# Substitutions in an antibody Fv modelled against Flavobacterium micrococcal nuclease

The starting design was a 220-residue antibody Fv, positioned with CDR loops from both chains against a surface of helices and loops on micrococcal nuclease from Flavobacterium.

Starting design: VH: DVQLQESGPSLVKPSQTLSLTCSVTGDTKNIIGWSWIRKFPGNRLEYMGYVLTNGDTDYNPSLKSRISITRDTSKNQYYLDLNSVTTEDTATYYCANWHGSYWGQGTLVTVSA VL: DIVLTQSPATLSVTPGNSVSLSCRASQSIGSYLHWYQQKSHESPRLLIKAASTRMSGIPSRFSGSGSGTDFTLSINSVETEDFGMYFCQQGYLRIPTFGGGTKLEIK

Target, possibly a single domain of the protein: MKKNLLLLFLVFASVVSAQEATPTIENINSFEGKTITICEKVTGVHETKGENVILNFGKAYPNNAFSIIIFKRDREKFSYNPLEFLNEKTICITGTVIMYKGKPEIVIKYESEIVIK

Backbone model:
Amino acid sequence: MKKNLLLLFLVFASVVSAQEATPTIENINSFEGKTITICEKVTGVHETKGENVILNFGKAYPNNAFSIIIFKRDREKFSYNPLEFLNEKTICITGTVIMYKGKPEIVIKYESEIVIK
Amino acid sequence: DVQLQESGPSLVKPSQTLSLTCSVTGDTKNIIGWSWIRKFPGNRLEYMGYVLTNGDTDYNPSLKSRISITRDTSKNQYYLDLNSVTTEDTATYYCANWHGSYWGQGTLVTVSA
Amino acid sequence: DIVLTQSPATLSVTPGNSVSLSCRASQSIGSYLHWYQQKSHESPRLLIKAASTRMSGIPSRFSGSGSGTDFTLSINSVETEDFGMYFCQQGYLRIPTFGGGTKLEIK
């Protein structure tokens, strides 16, 4: 009874207080494989040869903390040009963190995954 | 649904400031910002600028430093100030949400001595 | 500045016929072109966003196509409520610009 009640209480306490630390530039590496929302200022923009949009966060490229990528097929459906509009804005991004060449990256497919703060 | 309504003077003298208000009602949860657009005689449209919900603004370079777009979020009101007007500023003025899916009815402002 | 050139300036059509309205950009704007309709005594109405995405509630007789510098708004079987002004708008830059408009009128 006490052991089962304590286990249930710890599970409740873990669920109630199990919100991970708020994702930031300083801790984003620890979120690999997780879907998060992170809010940061866009510090650089780049269009690849394939017309994909990359937004960089933190220090200037190549020392940026993480990036988002919007593939050509997805950016074409945006109501605005993310390369022009989002530069230097503070935005909140929802997506899954992957590691690409040792840096965190989030693939964005939909305009709704970006909220301007 | 969102409704917008422009209000302000219909007649302004040259060299004065044109001041308009956009009053917004309805659910603005998914609205990121508010725009001012004007239509000149002869059906030419000009995008004047916007204010985002976070307070960021961008202005049409052709309006130089004459334009200011501000907000009072407690009243759901958005303001246009256009300084030093001339007769060339005579137009119908519209407010709209940033994406352009909701528009006010427009208000005609005549600049005349 | 990005200049949008609409042609023709006026298009006269008998209801039931189909028309195409042209918008040309002075530089490539990708797919960031929007189409608005403005009927007499009404506010502009967004018809098509991002070159080809029809807005909710817009009749299927309206369609948009094109990318880069050349864009087209097509209206299949024009109806009497379709007469009015049509404007294209670039959303490529932070501050949009509009084309000069095409007046669609009854023949």
């Amino acid at each position: 009874m006490k052991k089962n009640l304590l286990l249930l209480f710890l599970v409740f306490a873990s669920v109630v207080s199990a919100q991970e630390a708020t994702p930031t530039i300083e801790n984003i590496n620890s979120f690999e494989g997780k879907t998060i929302t992170i809010c940061e200022k866009v510090t650089g923009v780049h269009e690849t040869k394939g017309e994909n949009v990359i937004l960089n966060f933190g220090k200037a490229y190549p020392n940026n903390a993480f990036s988002i990528i919007i593939f050509k097929r997805d950016r074409e459906k945006f109501s605005y040009n993310p390369l022009e509009f989002l530069n230097e804005k503070t935005i909140c991004i929802t997506g899954t963190v992957i590691m690409y060449k040792g840096k965190p990256e989030i693939v964005i497919k939909y305009e709704s995954e970006i909220v301007i703060k | 649904d969102v409704q917008l309504q422009e209000s302000g003077p219909s007649l302004v003298k040259p060299s004065q400031t044109l001041s308009l208000t956009c009053s917004v009602t309805g659910d603005t949860k998914n609205i990121i910002g508010w725009s001012w657009i004007r239509k000149f005689p002869g059906n030419r449209l000009e995008y004047m600028g916007y204010v985002l919900t976070n307070g960021d603004t961008d202005y049409n370079p052709s309006l130089k430093s004459r334009i200011s777009i501000t907000r009072d979020t407690s009243k759901n009101q958005y303001y246009l100030d256009l300084n030093s007007v001339t007769t060339e500023d005579t137009a119908t003025y519209y407010c709209a949400n940033w994406h352009g899916s909701y528009w006010g009815q427009g208000t005609l402002v005549t600049v005349s001595a | 500045d990005i200049v949008l050139t609409q042609s023709p300036a006026t298009l006269s059509v008998t209801p039931g016929n189909s028309v195409s309205l042209s918008c040309r950009a002075s530089q490539s704007i990708g797919s960031y072109l929007h189409w608005y309709q403005q009927k007499s005594h009404e506010s502009p109405r967004l018809l098509i966003k991002a070159a080809s995405t029809r807005m909710s509630g817009i009749p299927s007789r309206f369609s948009g196509s094109g990318s880069g510098t050349d864009f087209t708004l097509s209206i299949n079987s024009v109806e009497t409520e379709d007469f009015g002004m049509y404007f294209c708008q670039q959303g490529y830059l932070r501050i949009p610009t509009f084309g000069g408009g095409t007046k669609l009128e009854i023949k």

All structures and binding effects described here were computed predictions, presumably reasonable but not measured. Numbering is sequential along each chain. Binder residues carry the prefix VH or VL, and unprefixed residues belong to the target.

VH I32, VH L52, VH W98 and VL R94 surrounded target F85. VL Y32 hydrogen-bonded to R75 and lay against F78, Y80, N81 and P82, while VH H99 and VL H34 engaged S79. VH N54 reached the target's terminal K117. Each round modified the best design so far, termed the reference, and was compared with it.

## Round 1: VH L52->D

In CDR-H2, VH L52 rested against F85 and K89. For VH L52->D, the model expected binding to fall, and the starting design remained the reference. The aspartate formed a salt bridge with K89 and touched I116, which VH I32 and VH T53 also now reached. These gains perhaps failed to repay the lost hydrophobic contact with F85 and the cost of desolvating a carboxylate.

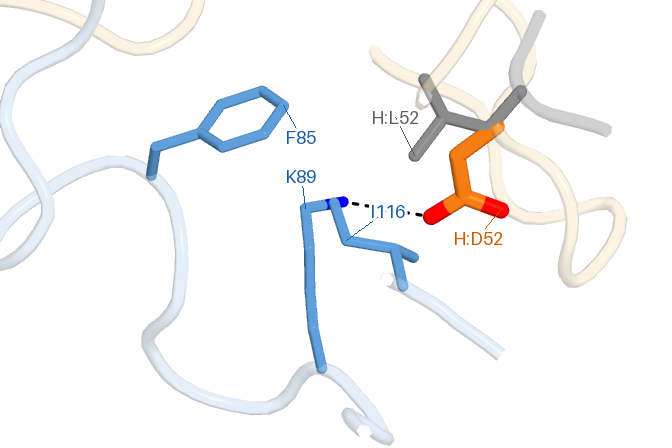
VH L52->D beside F85, K89 and I116, with the old side chain in gray, the new one in orange and target residues in blue. Dashes in these pictures mark polar contacts in a single prediction; the discussion ignores those that don't recur across predictions.

## Round 2: VH H99->Y

VH H99, in CDR-H3, hydrogen-bonded to S79 and E111. The binder bearing VH H99->Y was predicted to underperform the reference and was set aside. Tyrosine contacted both residues but hydrogen-bonded only to E111. Its larger ring may have fitted this polar site less comfortably.

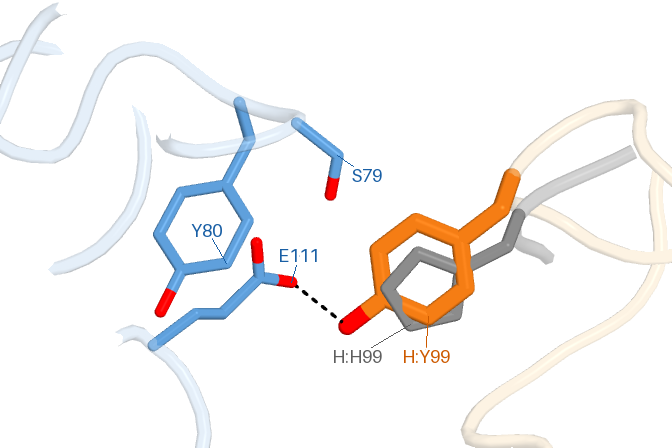
VH H99->Y with target S79, Y80 and E111.

## Round 3: VH L52->D/VL G30->K

VH L52 contacted F85 and K89, whereas VL G30, in CDR-L1, had no steady partner. Introduced together, VH L52->D/VL G30->K produced a predicted gain in binding, and both were carried forward. VH D52 again paired with K89, and VL K30 formed salt bridges with E47 and E51 while lying against the like-charged R75. Because the aspartate alone had been unfavorable, the gain was attributable to adding the lysine, probably through its reach to this acidic patch.

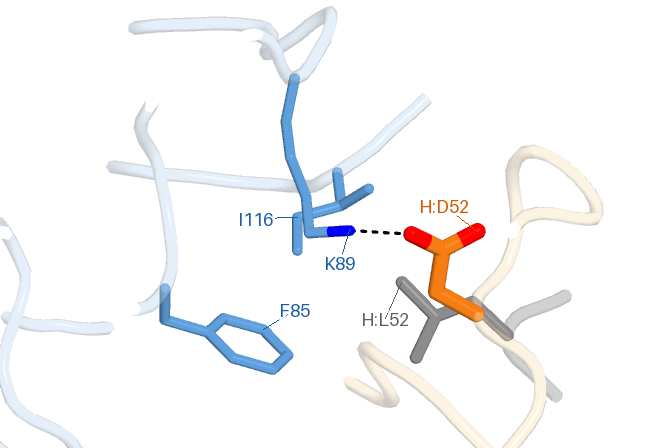
VH L52->D with target F85, K89 and I116.

## Round 4: VL K30->N/VL A50->Q

VL K30 bridged to E47 and E51, and VL A50, in CDR-L2, sat against K77. The VL K30->N/VL A50->Q variant bound worse in the model and was discarded. The asparagine only grazed E51 and R75, while the glutamine touched S79 and hydrogen-bonded to the F78 backbone. Bonds from VH H99 to E111 and from VL S31 to E76 disappeared. Losing the salt bridges plausibly contributed, but the substitutions' effects could not be separated.

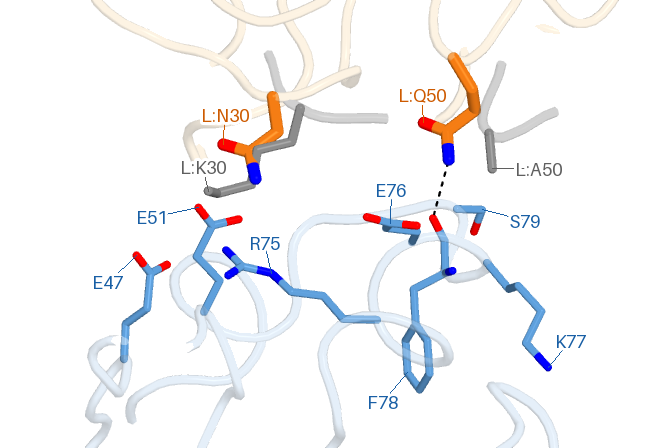
VL K30->N/VL A50->Q with target E47, E51 and R75 through S79.

## Round 5: VL A50->Y

The methyl group of VL A50 contacted K77. With VL A50->Y, binding was expected to fall sharply, so alanine stayed. The tyrosine could not be placed reliably, leaving no contacts to interpret, although a ring may simply have been too large for the space.

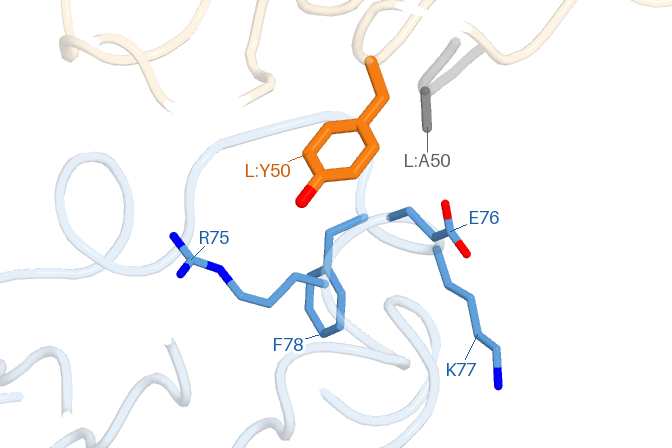
VL A50->Y with target R75, E76, K77 and F78.

## Round 6: VH N54->W

VH N54, in CDR-H2, hydrogen-bonded to the backbones of T90 and K117. The design carrying VH N54->W fell short of the reference in predicted binding and was dropped. Tryptophan preserved those bonds and lay against K89, I91 and I116, and VH D56 gained a salt bridge with K89. However, VH T53 lost its bond to the I116 backbone, as did VL R94 to E84 and N87, suggesting that accommodating the indole disturbed the surrounding interface.

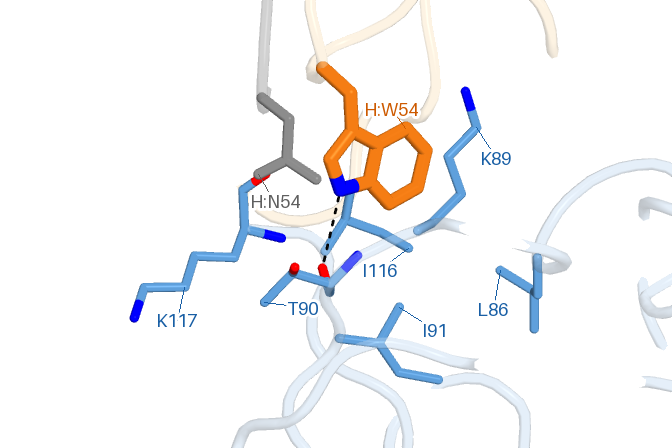
VH N54->W with target K89, T90, I91, I116 and K117.

## Round 7: VH T53->N

VH T53, also in CDR-H2, hydrogen-bonded to the I116 backbone. VH T53->N brought a computed gain in binding and entered the reference. Asparagine kept that bond and settled against I116 and K117, while VH N54 released K117. Closer packing of VH N53 on the target's terminal segment probably outweighed that loss.

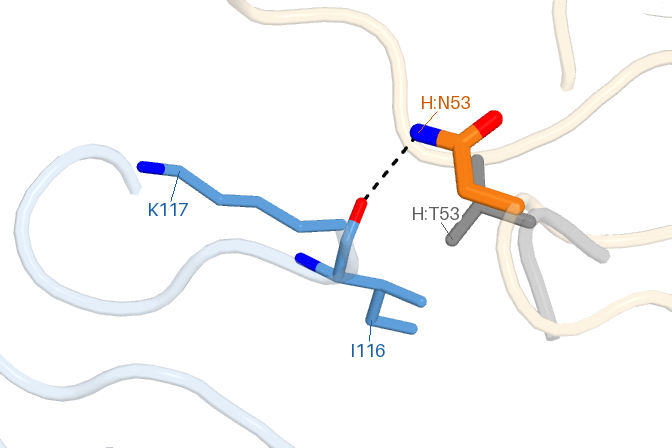
VH T53->N with target I116 and K117.

## Round 8: VL K30->E

VL K30 paired with E47 and E51, close to R75. The VL K30->E variant was predicted to bind far worse, and lysine was retained. Glutamate formed a salt bridge with R75 but placed its negative charge near E47. In this region of mixed charge, the target's acidic residues appeared to set the preference.

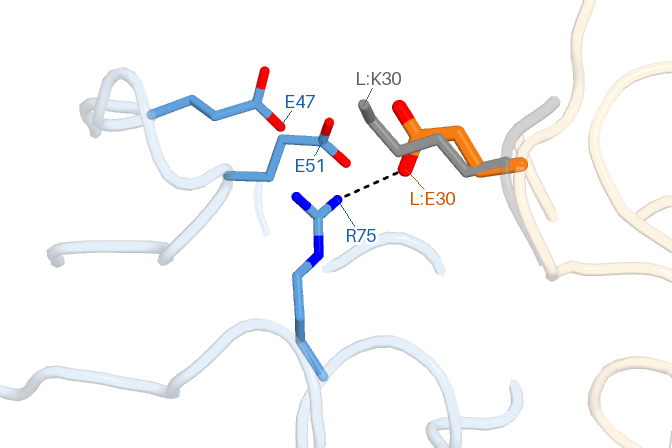
VL K30->E with target E47, E51 and R75.

## Round 9: VH N53->D

VH N53 bonded to the I116 backbone and contacted I116 and K117. For VH N53->D, the model anticipated weaker binding, and the reference stood. Aspartate made only marginal contact, although VH N54 regained K117. The two side chains are similar in size, so the loss probably reflected the added charge or the missing amide hydrogen-bond donor.

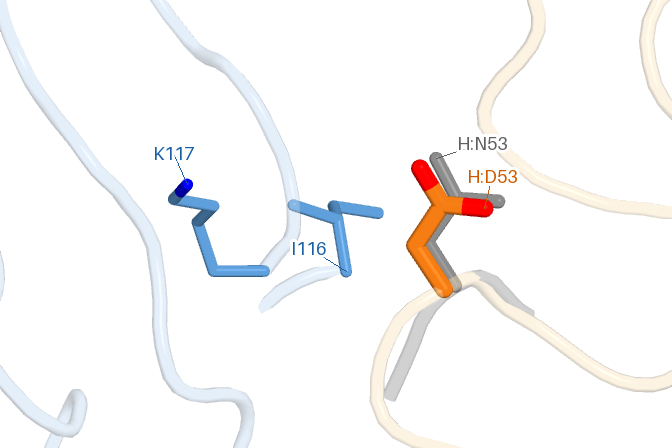
VH N53->D with target I116 and K117.

## Round 10: VH I32->Y

In CDR-H1, VH I32 touched F85 and I116. The binder bearing VH I32->Y performed like the reference in the model and was not adopted. Tyrosine kept I116 and exchanged F85 for V115, while VL L93 lost contact with E84 and VL R94 its packing against F85. The new hydrophobic contact may have roughly offset these losses.

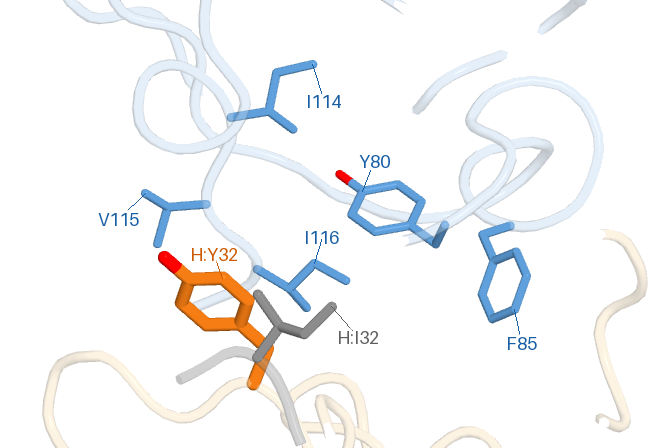
VH I32->Y with target Y80, F85, I114, V115 and I116.

## Round 11: VL Y32->T

VL Y32, in CDR-L1, hydrogen-bonded to the side chain and backbone of R75 and nestled among F78, Y80, N81 and P82. Placed in the reference, VL Y32->T produced a large predicted loss and was rejected. Threonine reached only S79 and Y80, and VL S31 lost its bond to E76. A hydroxyl on a short side chain apparently could not replace the reach and broad surface of the phenol ring.

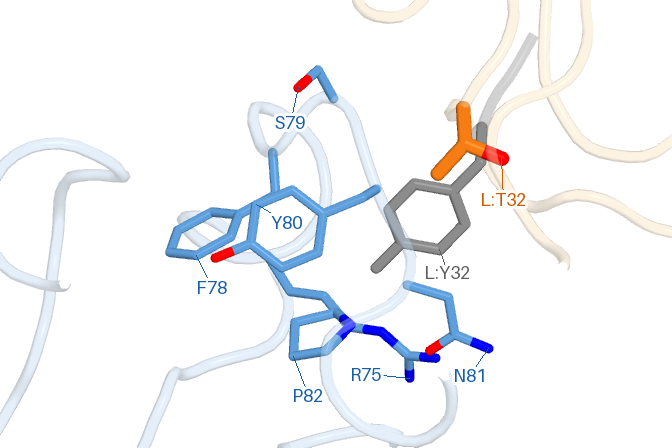
VL Y32->T with target R75 and F78 through P82.

## Round 12: VH W98->L

VH W98, in CDR-H3, lay against S79, Y80 and F85. The VH W98->L variant was computed to bind better and became the reference. Leucine contacted F85 alone, and neighboring VH H99 picked up Y80. The contacts did not clearly explain the gain, though the smaller hydrophobic side chain may have eased crowding.

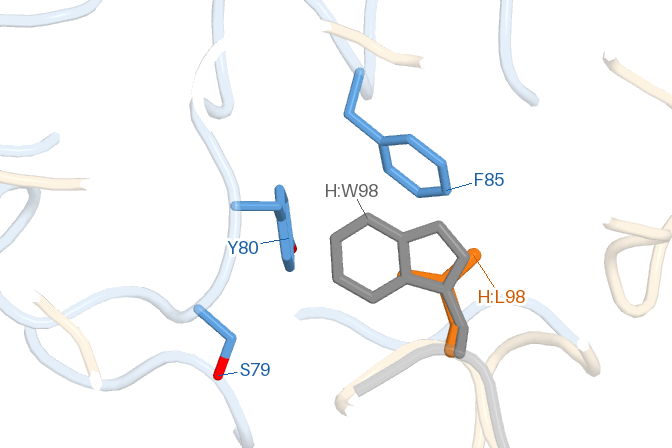
VH W98->L with target S79, Y80 and F85.

## Round 13: VH D52->Y

VH D52 held a salt bridge with K89. The model expected a steep fall in binding for VH D52->Y, and aspartate was kept. Tyrosine leaned on K89 and I116, but VH I32 lost F85 and VH N53 lost its hold on I116. Since uncharged leucine had served well here, disruption by the bulky ring seemed a likelier cause than removal of the charge alone.

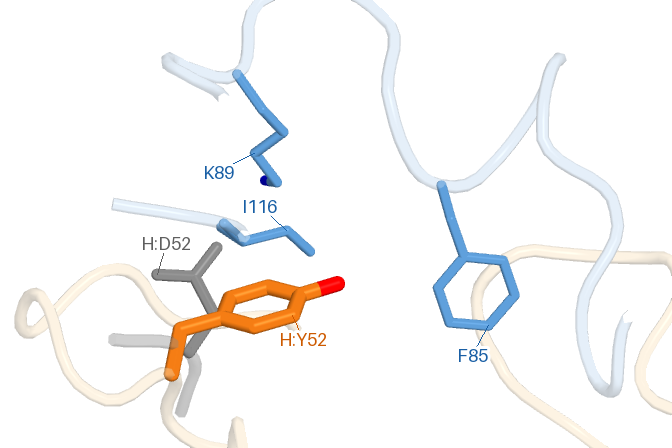
VH D52->Y with target F85, K89 and I116.

## Round 14: VL A50->D

VL A50 rested against the basic K77. The binder with VL A50->D was predicted to trail the reference by a wide margin and was discarded. No dependable placement emerged for the aspartate, so the cause remained uncertain. A nearby lysine was evidently not enough to make an acidic side chain favorable.

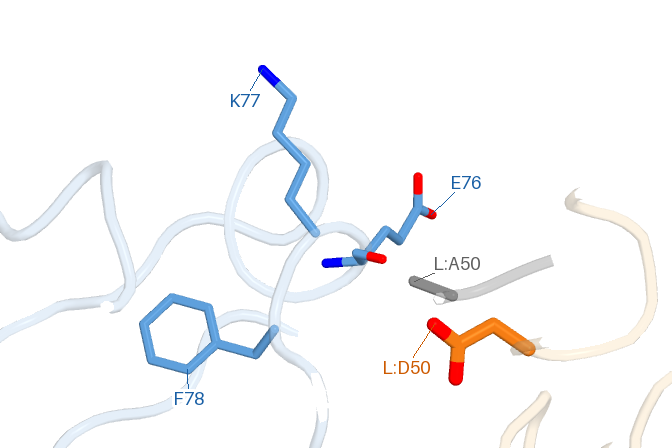
VL A50->D with target E76, K77 and F78.

## Round 15: VH H99->N/VL Y32->I

VH H99 contacted S79 and Y80 and bonded to E111, while VL Y32 engaged R75, F78 and Y80 through P82. Together, VH H99->N/VL Y32->I caused a large loss in modelled binding, and neither was kept. The asparagine scarcely reached S79. The isoleucine touched S79, Y80 and N81 but offered no bond to R75, and the backbone bond between VL G91 and N81 vanished. Round 11 made removal of the tyrosine a plausible cause, although neither substitution was tested alone.

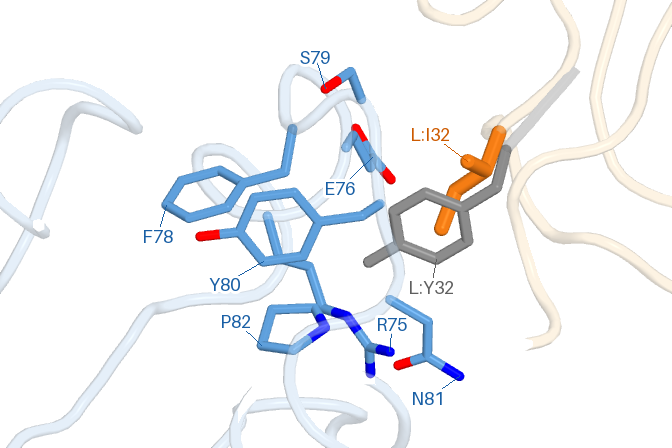
VL Y32->I with target R75, E76 and F78 through P82.

## Round 16: VL A50->G

VL A50->G removed the methyl group of the residue that touched K77. This variant bound far worse in the prediction, leaving the reference unchanged. Glycine merely brushed E76 and F78, and VL Y32 no longer packed against R75. Alanine probably supplied a close fit or backbone restraint that glycine lacked, without the bulk or charge of the other replacements.

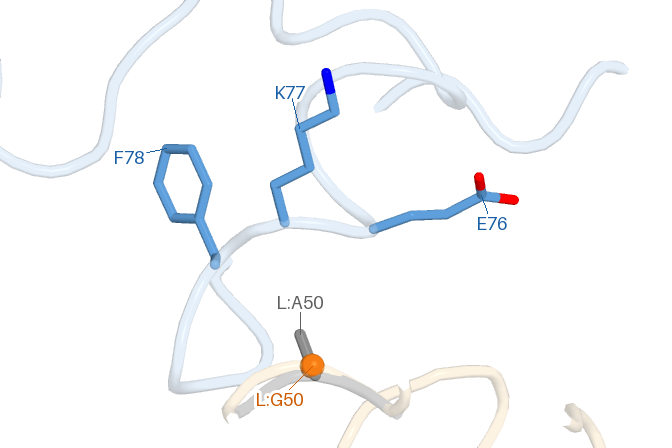
VL A50->G with target E76, K77 and F78.

## Round 17: VH H99->Q

VH H99 lay against S79 and Y80 and hydrogen-bonded to E111. For VH H99->Q, binding was expected to hold, and histidine remained. Glutamine made only glancing contact with S79 and E111, and VL R94 lost contacts with F85 and N87. New packing of VH I32 with Y80, VH D52 with K89 and VH N54 with T90 may have compensated.

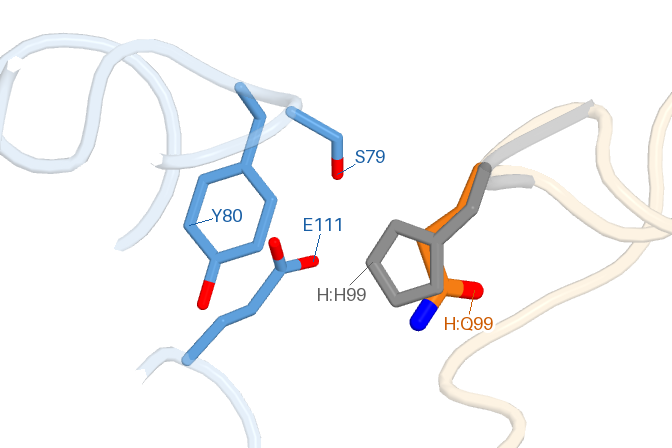
VH H99->Q with target S79, Y80 and E111.

## Round 18: VH N54->H

VH N54 now bonded to the T90 backbone and touched I116. The binder bearing VH N54->H roughly matched the reference in predicted binding and was not carried forward. Histidine rested against T90 without the hydrogen bond, while VH D52 picked up I116. The position appeared to accommodate a small ring more readily than tryptophan.

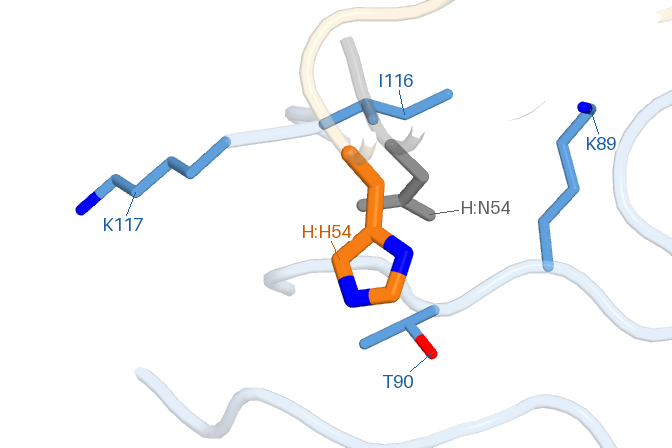
VH N54->H with target K89, T90, I116 and K117.

## The final design and the target's preferences

The best design was that of round 12, which carried VH L52->D/VH T53->N/VH W98->L/VL G30->K. It was predicted to bind far better than the starting design, and its interface was modelled with confidence.

Final design: VH: DVQLQESGPSLVKPSQTLSLTCSVTGDTKNIIGWSWIRKFPGNRLEYMGYVDNNGDTDYNPSLKSRISITRDTSKNQYYLDLNSVTTEDTATYYCANLHGSYWGQGTLVTVSA VL: DIVLTQSPATLSVTPGNSVSLSCRASQSIKSYLHWYQQKSHESPRLLIKAASTRMSGIPSRFSGSGSGTDFTLSINSVETEDFGMYFCQQGYLRIPTFGGGTKLEIK

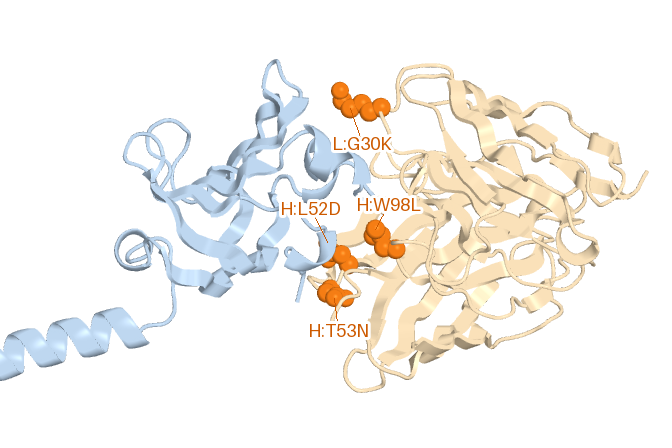
The final complex, with the target in pale blue, the binder in pale orange and side chains that differ from the start as orange spheres.

On VL, the predictions favored a long, positively charged side chain at position 30, facing E47 and E51, and tyrosine at position 32, where it combined hydrogen bonding to R75 with broad packing. VL position 50 favored alanine against K77, since tyrosine, aspartate and glycine each brought large predicted losses. VL H34, VL K49, VL G91, VL Y92 and VL R94 added polar contacts, largely to the target's backbone, but were never varied.

On VH, the predictions favored leucine over tryptophan at position 98, against F85, and a neutral amide at position 53, beside I116 and K117. VH D52 paired with K89, but it was retained alongside VL K30 and had been unfavorable alone, so it was never shown to be preferable to leucine. VH positions 32, 54 and 99 were more permissive, accepting tyrosine, histidine and glutamine, respectively, without predicted gain.

The substitutions to avoid, according to the model, were acidic residues at VL 30, VL 50 and VH 53, smaller nonaromatic residues at VL 32, glycine at VL 50, and large aromatic rings at VL 50, VH 52, VH 54 and VH 99. Overall, the predictions favored complementing the target's acidic patch and matching side-chain size to each site over adding bulk.